Nanobody variants against competence damage-inducible protein A

The target is competence damage-inducible protein A from Gammaproteobacteria.

Target sequence: MKTDLTAQTLQLSKTLGTLLANAGERVTFAESCTGGSLAQAVTEIPGSSGWFDLGLVTYSNAMKQSLLGVSKGLLERHGAVSESVVVAMARGALAASGATLAAATSGIAGPDGGTDQKPVGTVCFAWGAAGDLRSSTQLFNGDRGEVRVQATNYALRVLLDYLQQKYRSTTV

Starting nanobody (VHH), numbered sequentially along the chain: QLQLVESGGGLVQAGGSMRLSCAASGSVLLENMGWHRQAPGKQRELVAAIIAGLTAYDDSVKGRFTISRDNTKNTVYLQMNSLKVEDTAVYYCARFDFLSDDGFYWGQGTQVTVSS

Structure prediction before any mutation:
């Protein structure tokens, strides 16, 4: 089993925090299946109040609607585990926090809840700045804990990649 | 394939200076490079990075350490000034690949020892 997953989380979080601080960026999270693990990972780094103010764990559709502004129609049409919904979640978190970057997660960590079309291990992600949100769907192997750690690490990696690309185009 | 070879470590007195080098072999762009360090009994931690056009430093080294690169020599440097005993560590050069599960390519490390 991947005994290094927690060490990867720590390295990713430190790298992300260092880049956010130096770039003057602030990050927010809208989490479902990760259950607060993104917020925990970021706040593990001393000084993180310099780049992190708010993470929202919206573990029900009602809370996605009321706190993040996810429409009832999106939830009915696509389900909570969908790229449409995680994009709306990220947008809501940006609006609520005033952060410059967001990530959102929604998925099926298991052991139950999977379907043929969305098996256990399916996690949808959104990330980026307001007006430039990206999305992806991933399928992770392993038990509930392993799915959640892999999803946490994936979200941190795509945020780092987003920052890399943003600052590649701002030369000098 | 990519190989990273650190050099320039050794023994230095507190208050002194030292320059580390990381030679990259193969076909590489020096846009996602960094220096990490690992003190005895501690986890490896980021010290300085060049990520595309962004240069970033851990707070503990700001104003004392400078990361730079020379693309003509395919080399990344860490200039370390005003060294302290707590800077004692093995220093690793790294390249970041944020989209892979491994995420990092590491050199073998070079020891820096700061004596009081």
């Amino acid at each position: 089993m991947k005994t290094d997953l927690t060490a990867q989380t720590l390295q990713l979080s430190k790298t992300l925090g260092t880049l956010l601080a130096n770039a003057g960026e602030r990050v927010t999270f809208a989490e479902s299946c990760t259950g607060g693990s993104l917020a925990q990972a970021v706040t593990e780094i001393p000084g993180s109040s310099g780049w992190f103010d708010l993470g929202l764990v919206t573990y029900s559709n009602a809370m996605k609607q009321s706190l993040l502004g996810v429409s009832k129609g999106l939830l009915e049409r696509h389900g909570a585990v969908s790229e449409s919904v995680v994009v709306a979640m990220a947008r809501g978190a940006l609006a609520a926090s005033g952060a410059t970057l967001a990530a959102a997660t929604s998925g099926i960590a298991g052991p139950d809840g999977g379907t043929d079309q969305k098996p256990v291990g399916t996690v949808c992600f959104a990330w980026g700045a307001a007006g430039d949100l990206r999305s992806s769907t991933q399928l992770f192997n392993g038990d509930r804990g392993e799915v959640r750690v892999q999803a946490t690490n994936y979200a941190l990696r795509v945020l780092l990649d987003y920052l890399q690309q943003k600052y590649r185009s701002t030369t000098v | 394939q990519l190989q990273l070879v650190e050099s320039g470590g050794g023994l230095v007195q507190a208050g002194g200076s030292m320059r580390l080098s990381c030679a990259a072999s193969g076909s590489v762009l020096l846009e996602n490079m960094g220096w990490h360090r690992q003190a005895p009994g501690k986890q490896r931690e980021l010290v300085a990075a060049i990520i595309a056009g962004l240069t970033a430093y851990d707070d503990s080294v700001k104003g004392r350490f400078t990361i730079s690169r020379d693309n003509t020599k395919n080399t990344v440097y860490l200039q370390m000034n005003s060294l302290k005993v707590e800077d004692t560590a093995v220093y690793y050069c790294a390249r970041f690949d944020f989209l892979s599960d491994d995420g990092f390519y590491w050199g073998q490390g070079t020891q820096v020892t700061v004596s009081s």

All structures and outcomes described here come from computation, and they remain predictions that no experiment has checked.

The first variant changes Asp101 to Pro in the binder's CDR3 and is predicted to be beneficial. Asp101 forms a salt bridge with target Arg157, whereas the proline makes a backbone hydrogen bond to target Gln8. Proline restricts the backbone, so a better-organized loop may outweigh the lost charge pair. This variant becomes the parent, the design on which further mutations are made and judged.

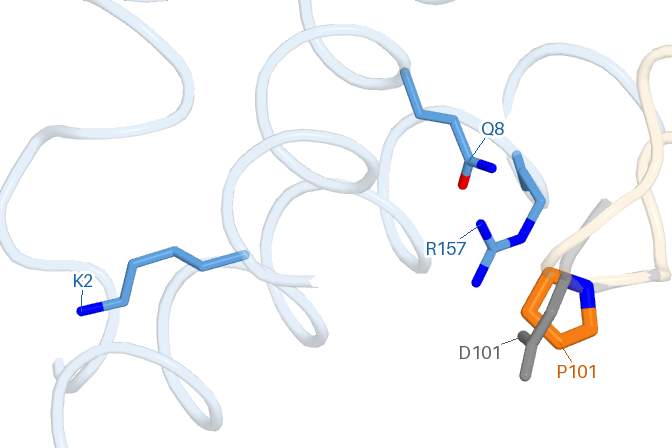
Asp101 to Pro, with the old side chain in gray, the new one in orange and target Lys2, Gln8 and Arg157 in blue. Throughout, dashed lines are the polar contacts of just the one model drawn; the text goes by what most predictions agree on, which may be fewer bonds.

Thr55 to Asp, in CDR2, is predicted to be deleterious and is not kept. Both side chains only graze target Asn22, so the contacts do not explain the difference.

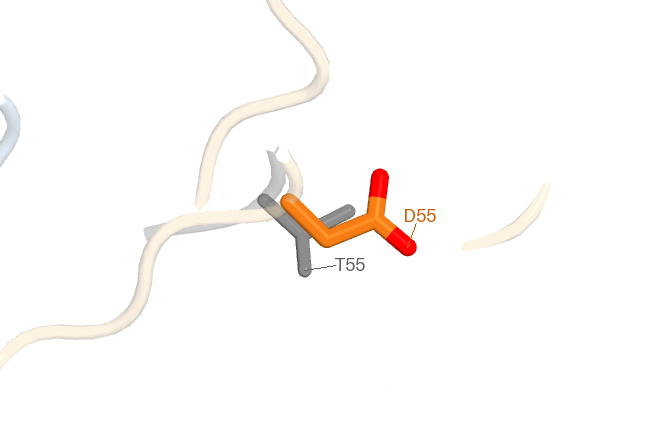
Thr55 to Asp, with no target residue close enough to be drawn.

For Phe98 to Tyr, in CDR3, the predicted effect is strongly deleterious. The parent's phenyl ring lies against target Thr15, Leu160 and Asp161, but the variant cannot be placed reliably on the target. Tyrosine adds only a hydroxyl, which suggests that this site lacks either room or a hydrogen-bond partner at the tip of the ring. Phe98 stays.

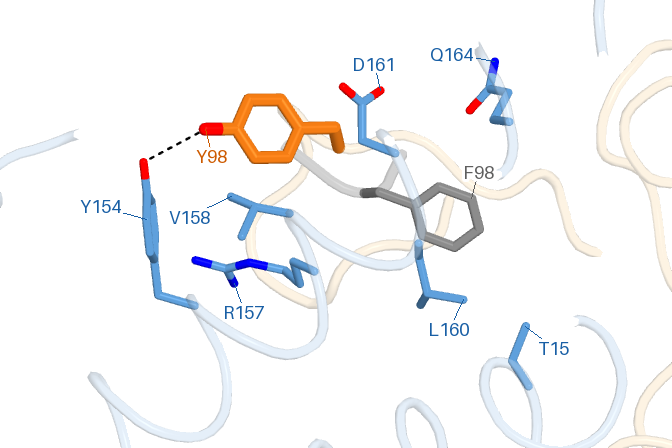
Phe98 to Tyr among target residues including Thr15, Arg157, Leu160 and Asp161.

The next variant combines Asn32 to Gln in CDR1, Tyr57 to Val in CDR2 and Pro101 to Ile in CDR3, and is predicted to be strongly deleterious. In the parent, Asn32 hydrogen-bonds to target Gln164, Tyr57 brushes target Thr18 and Asn22, and the Pro101 backbone bonds to target Gln8. No dependable binding geometry emerges for the variant. A longer amide at 32, a missing ring at 57 or a looser CDR3 could each contribute, and none of the mutations is kept.

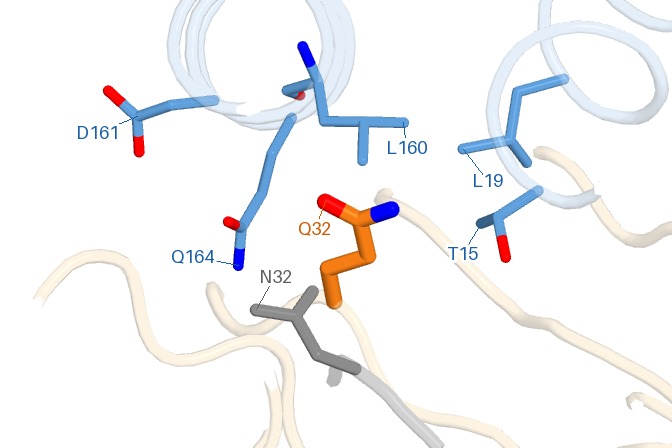
Asn32 to Gln near target Thr15, Leu19, Leu160, Asp161 and Gln164.

Together, Glu31 to Asp in CDR1, Ala52 to Gly in CDR2 and Phe104 to Tyr in CDR3 are predicted to be beneficial. The shorter acid at 31 preserves a salt bridge with target Arg168. Ala52 rests against target Gln164 and Arg168, while glycine only skims Tyr167 and Arg168. The ring at 104 stays on target Gln11 but leaves Leu12. Elsewhere, binder Leu54 and Leu99 gain contact with target Asn22 and Val158, respectively, and the hydrogen bonds from binder Asn32 and Pro101 disappear. This mixed exchange gives no clear reason for the gain, and no single mutation can be credited. All three enter the parent.

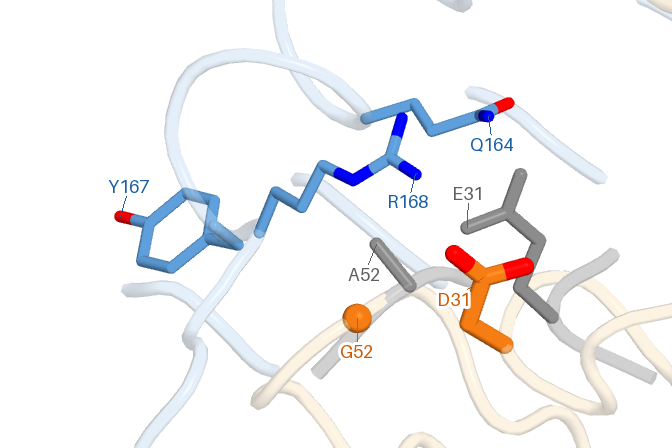
Ala52 to Gly and Glu31 to Asp beside target Gln164, Tyr167 and Arg168.

Changing Leu54 to Asp in CDR2 is predicted to be strongly deleterious. The leucine covers a largely nonpolar patch formed by target Leu19, Asn22, Ala23 and Tyr167, and with aspartate the model finds no convincing complex. A carboxylate here would probably shed water with no positive charge to compensate. The parent keeps Leu54.

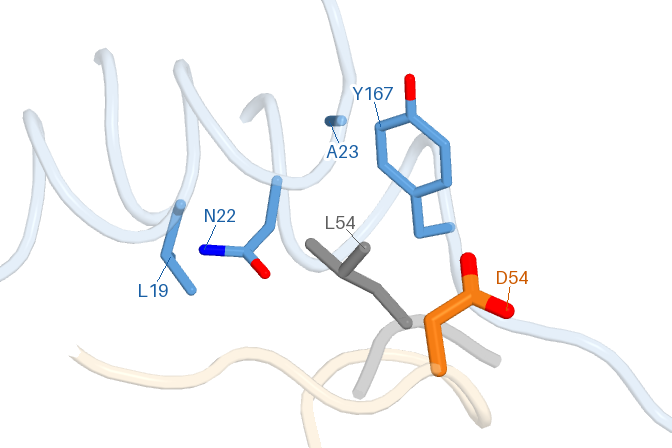
Leu54 to Asp, laid onto the parent's pose, with target Leu19, Asn22, Ala23 and Tyr167.

Ile51 to Tyr, also in CDR2, has a deleterious predicted effect. Isoleucine touches target Leu19 and Gln164; tyrosine keeps Leu19 but trades Gln164 for Thr15. The backbone of binder Thr55 gains a hydrogen bond to target Asn22, while binder Leu54 and Ala56 lose their packing against that residue and framework Leu46 leaves target Thr15. The larger ring appears to disturb the fit of its neighbors, and it is not adopted.

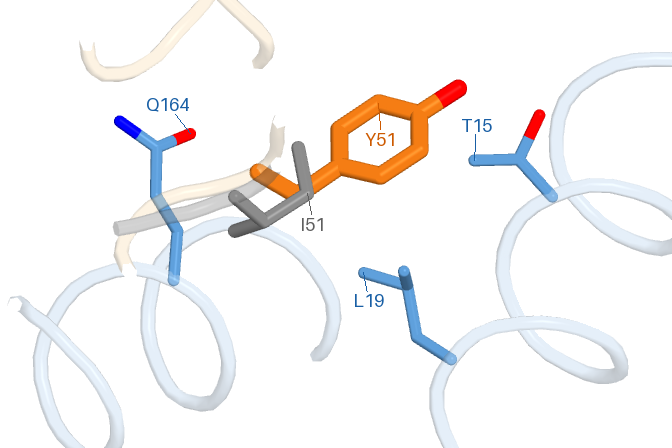
Ile51 to Tyr with target Thr15, Leu19 and Gln164.

At the same position, Ile51 to Gln is predicted to be strongly deleterious. The variant has no reliable placement, so its contacts are unknown. A flexible, polar amide is probably a poor substitute for a branched hydrocarbon next to target Leu19. The parent is unchanged.

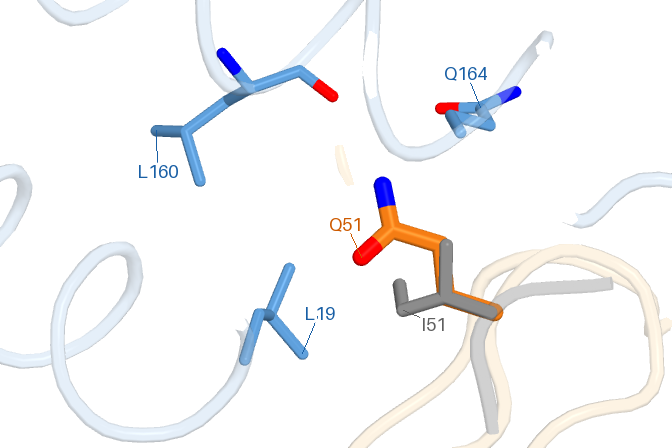
Ile51 to Gln, laid onto the parent's pose, with target Leu19, Leu160 and Gln164.

For Ile51 to Asn, the prediction is again strongly deleterious. Asparagine is close to isoleucine in size, yet it too leaves the binding mode unresolved. Since both amides fare worse than tyrosine, nonpolar contact with target Leu19 seems to be the first requirement here and shape the second. Ile51 stays.

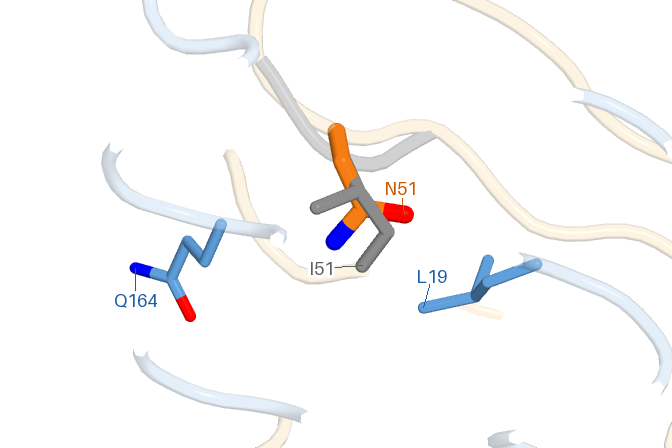
Ile51 to Asn, laid onto the parent's pose, with target Leu19 and Gln164.

A variant carrying Gly52 to Val and Ala56 to Leu in CDR2, plus Phe98 to Trp in CDR3, is predicted to be strongly deleterious. In the parent, Gly52 lies near target Tyr167 and Arg168, and Ala56 sits against target Thr18 and Asn22. Phe98 meets target Leu160, Asp161 and Gln164 while its backbone bonds to Arg157. The variant yields no trustworthy complex. Every mutation adds bulk, so crowding is plausible, though it cannot be assigned to one position. The set is dropped.

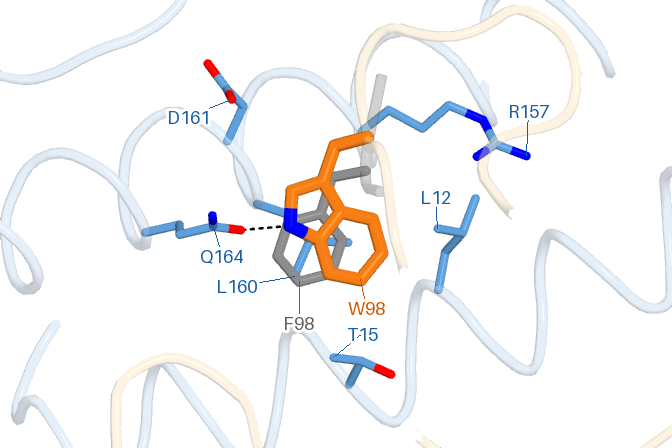
Phe98 to Trp among target Leu12, Thr15, Arg157, Leu160, Asp161 and Gln164.

On its own, Gly52 to Asp is predicted to be deleterious. Where glycine hardly reaches the target, aspartate lies against Arg168 and forms a salt bridge with it, and binder Asn32 recovers its hydrogen bond to target Gln164. However, Phe98 loses its backbone bond to target Arg157, and binder Leu54 and Leu99 come away from target Asn22 and Val158. The new charge pair may be worth less than the fit it disturbs elsewhere. Gly52 is retained.

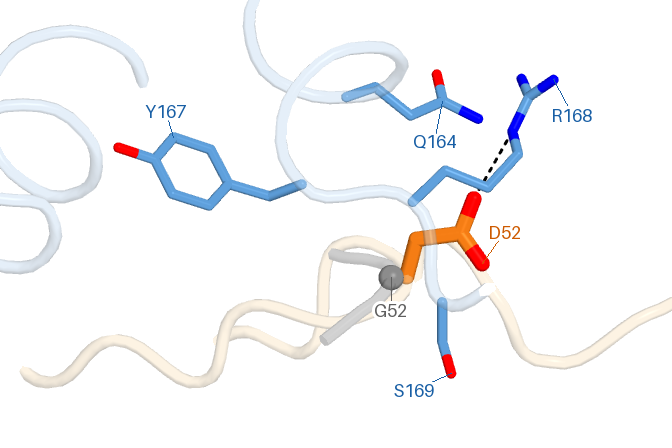
Gly52 to Asp near target Gln164, Tyr167, Arg168 and Ser169.

Tyr104 to Val, in CDR3, is predicted to be neutral. Tyrosine leans on target Gln11, whereas valine makes no lasting contact, and the backbone bond from Phe98 to target Arg157 is also lost. In this parent, neither the ring nor that bond appears essential. With no gain from the change, Tyr104 is carried forward.

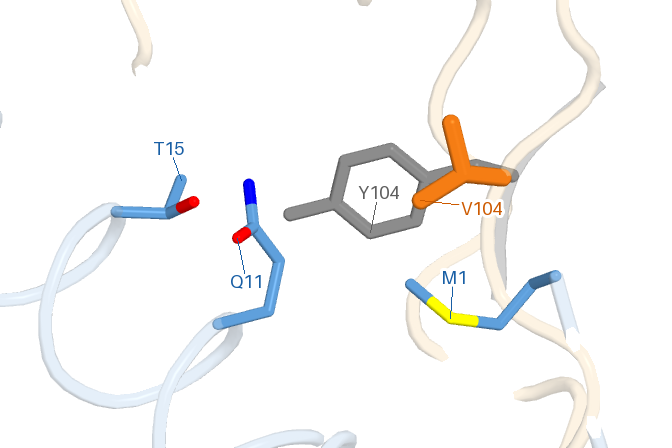
Tyr104 to Val with target Met1, Gln11 and Thr15.

At the neighboring CDR3 position, Gly103 to Pro has a beneficial predicted effect. Glycine only brushes target Arg157, while the proline ring nestles against both Gln8 and Arg157. The backbone of framework Arg44 gains a hydrogen bond to target Gln11, binder Asp58 forms a salt bridge with target Lys14, and Phe98 reaches target Leu12. Proline probably helps by both adding contact surface and stiffening the loop. This variant becomes the parent.

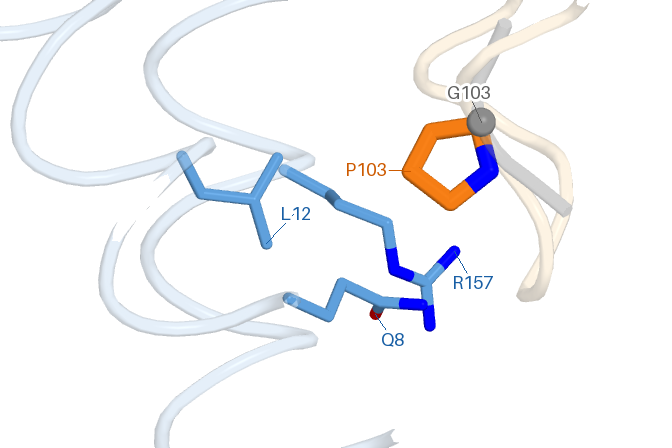
Gly103 to Pro beside target Gln8, Leu12 and Arg157.

Combining Ala56 to Ser in CDR2 with Ser100 to Tyr and Pro101 to Glu in CDR3 is predicted to be strongly deleterious. Ala56 fits against target Thr18, Leu19 and Asn22, and serine replaces that packing with a hydrogen bond to Thr18. Positions 100 and 101 keep the backbone bonds to target Arg157 and Gln8 seen in the current parent. Binder Leu29, Asp31 and Thr55 gain contacts with target Arg168, Gln164 and Asn22, respectively. Meanwhile, Leu46 leaves target Thr18, and Tyr57 and Tyr104 lose hydrogen bonds to target Asn22 and Gln11. Poorer nonpolar packing or removal of the proline could be responsible, but the variant does not separate these effects from that of Tyr100. It is set aside.

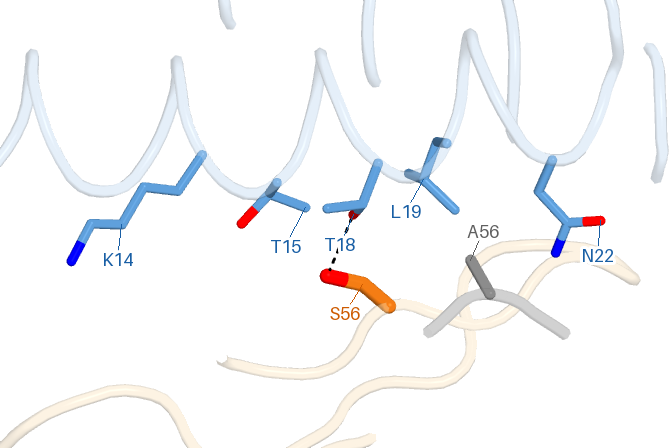
Ala56 to Ser with target Lys14, Thr15, Thr18, Leu19 and Asn22.

Asp58 to Leu, in CDR2, is predicted to be neutral. The salt bridge with target Lys14 gives way to a glancing contact with Thr18, while the backbone of binder Arg44 picks up a hydrogen bond to Lys14. The salt bridge may contribute little, or the new bond may offset its loss. Asp58 is kept.

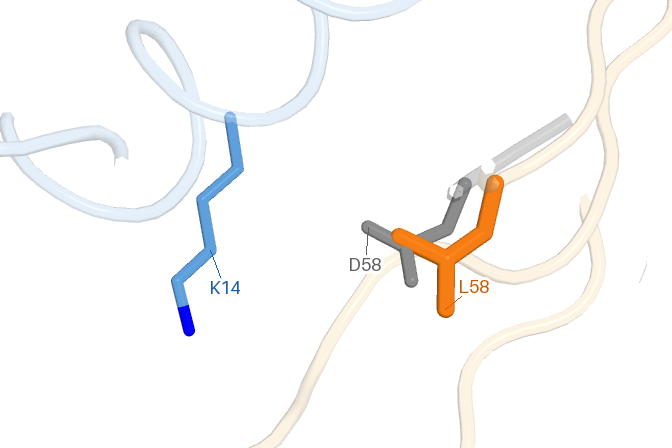
Asp58 to Leu beside target Lys14.

The best design overall carries Glu31 to Asp, Ala52 to Gly, Asp101 to Pro, Gly103 to Pro and Phe104 to Tyr. Relative to the start, this set is predicted to be strongly beneficial, and its interface is modelled with confidence.

Final sequence: QLQLVESGGGLVQAGGSMRLSCAASGSVLLDNMGWHRQAPGKQRELVAAIIGGLTAYDDSVKGRFTISRDNTKNTVYLQMNSLKVEDTAVYYCARFDFLSPDPYYWGQGTQVTVSS

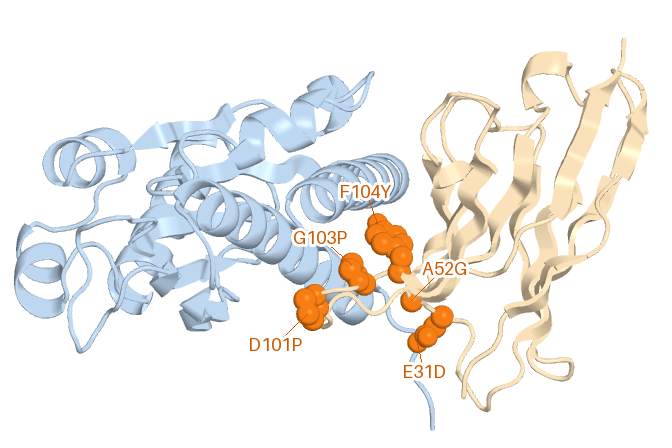
The whole final complex, with the target in pale blue, the binder in pale orange and the side chains that differ from the start as orange spheres.

On this mostly helical target surface, the predictions favor closely fitted nonpolar side chains. In CDR2, Ile51, Leu54 and Ala56 surround target Leu19. Positions 51 and 54 do best with aliphatic residues, and a small one appears to suit 56, although it is changed only in combinations. In CDR3, position 98 favors phenylalanine, which lies against target Leu12, Arg157, Leu160 and Asp161. Prolines are favored at 101 and 103, near target Gln8, where they may steady the backbone of residues 98 to 100 for hydrogen bonding to target Arg157. Framework Leu46 and Trp106 extend the interface over target Thr15, Thr18 and Gln11, but their preferences are untested.

Binder positions 58 and 104 look more tolerant, with the caveat that valine at 104 is tested only before Pro103 is present, and in the final model Tyr104 hydrogen-bonds to target Gln11, Leu12 and Thr15. The predictions argue against amides or a bulky ring at 51, aspartate at 52, 54 or 55, and a hydroxyl on the ring at 98. They also caution against adding a salt bridge or hydrogen bond at the expense of the surrounding packing.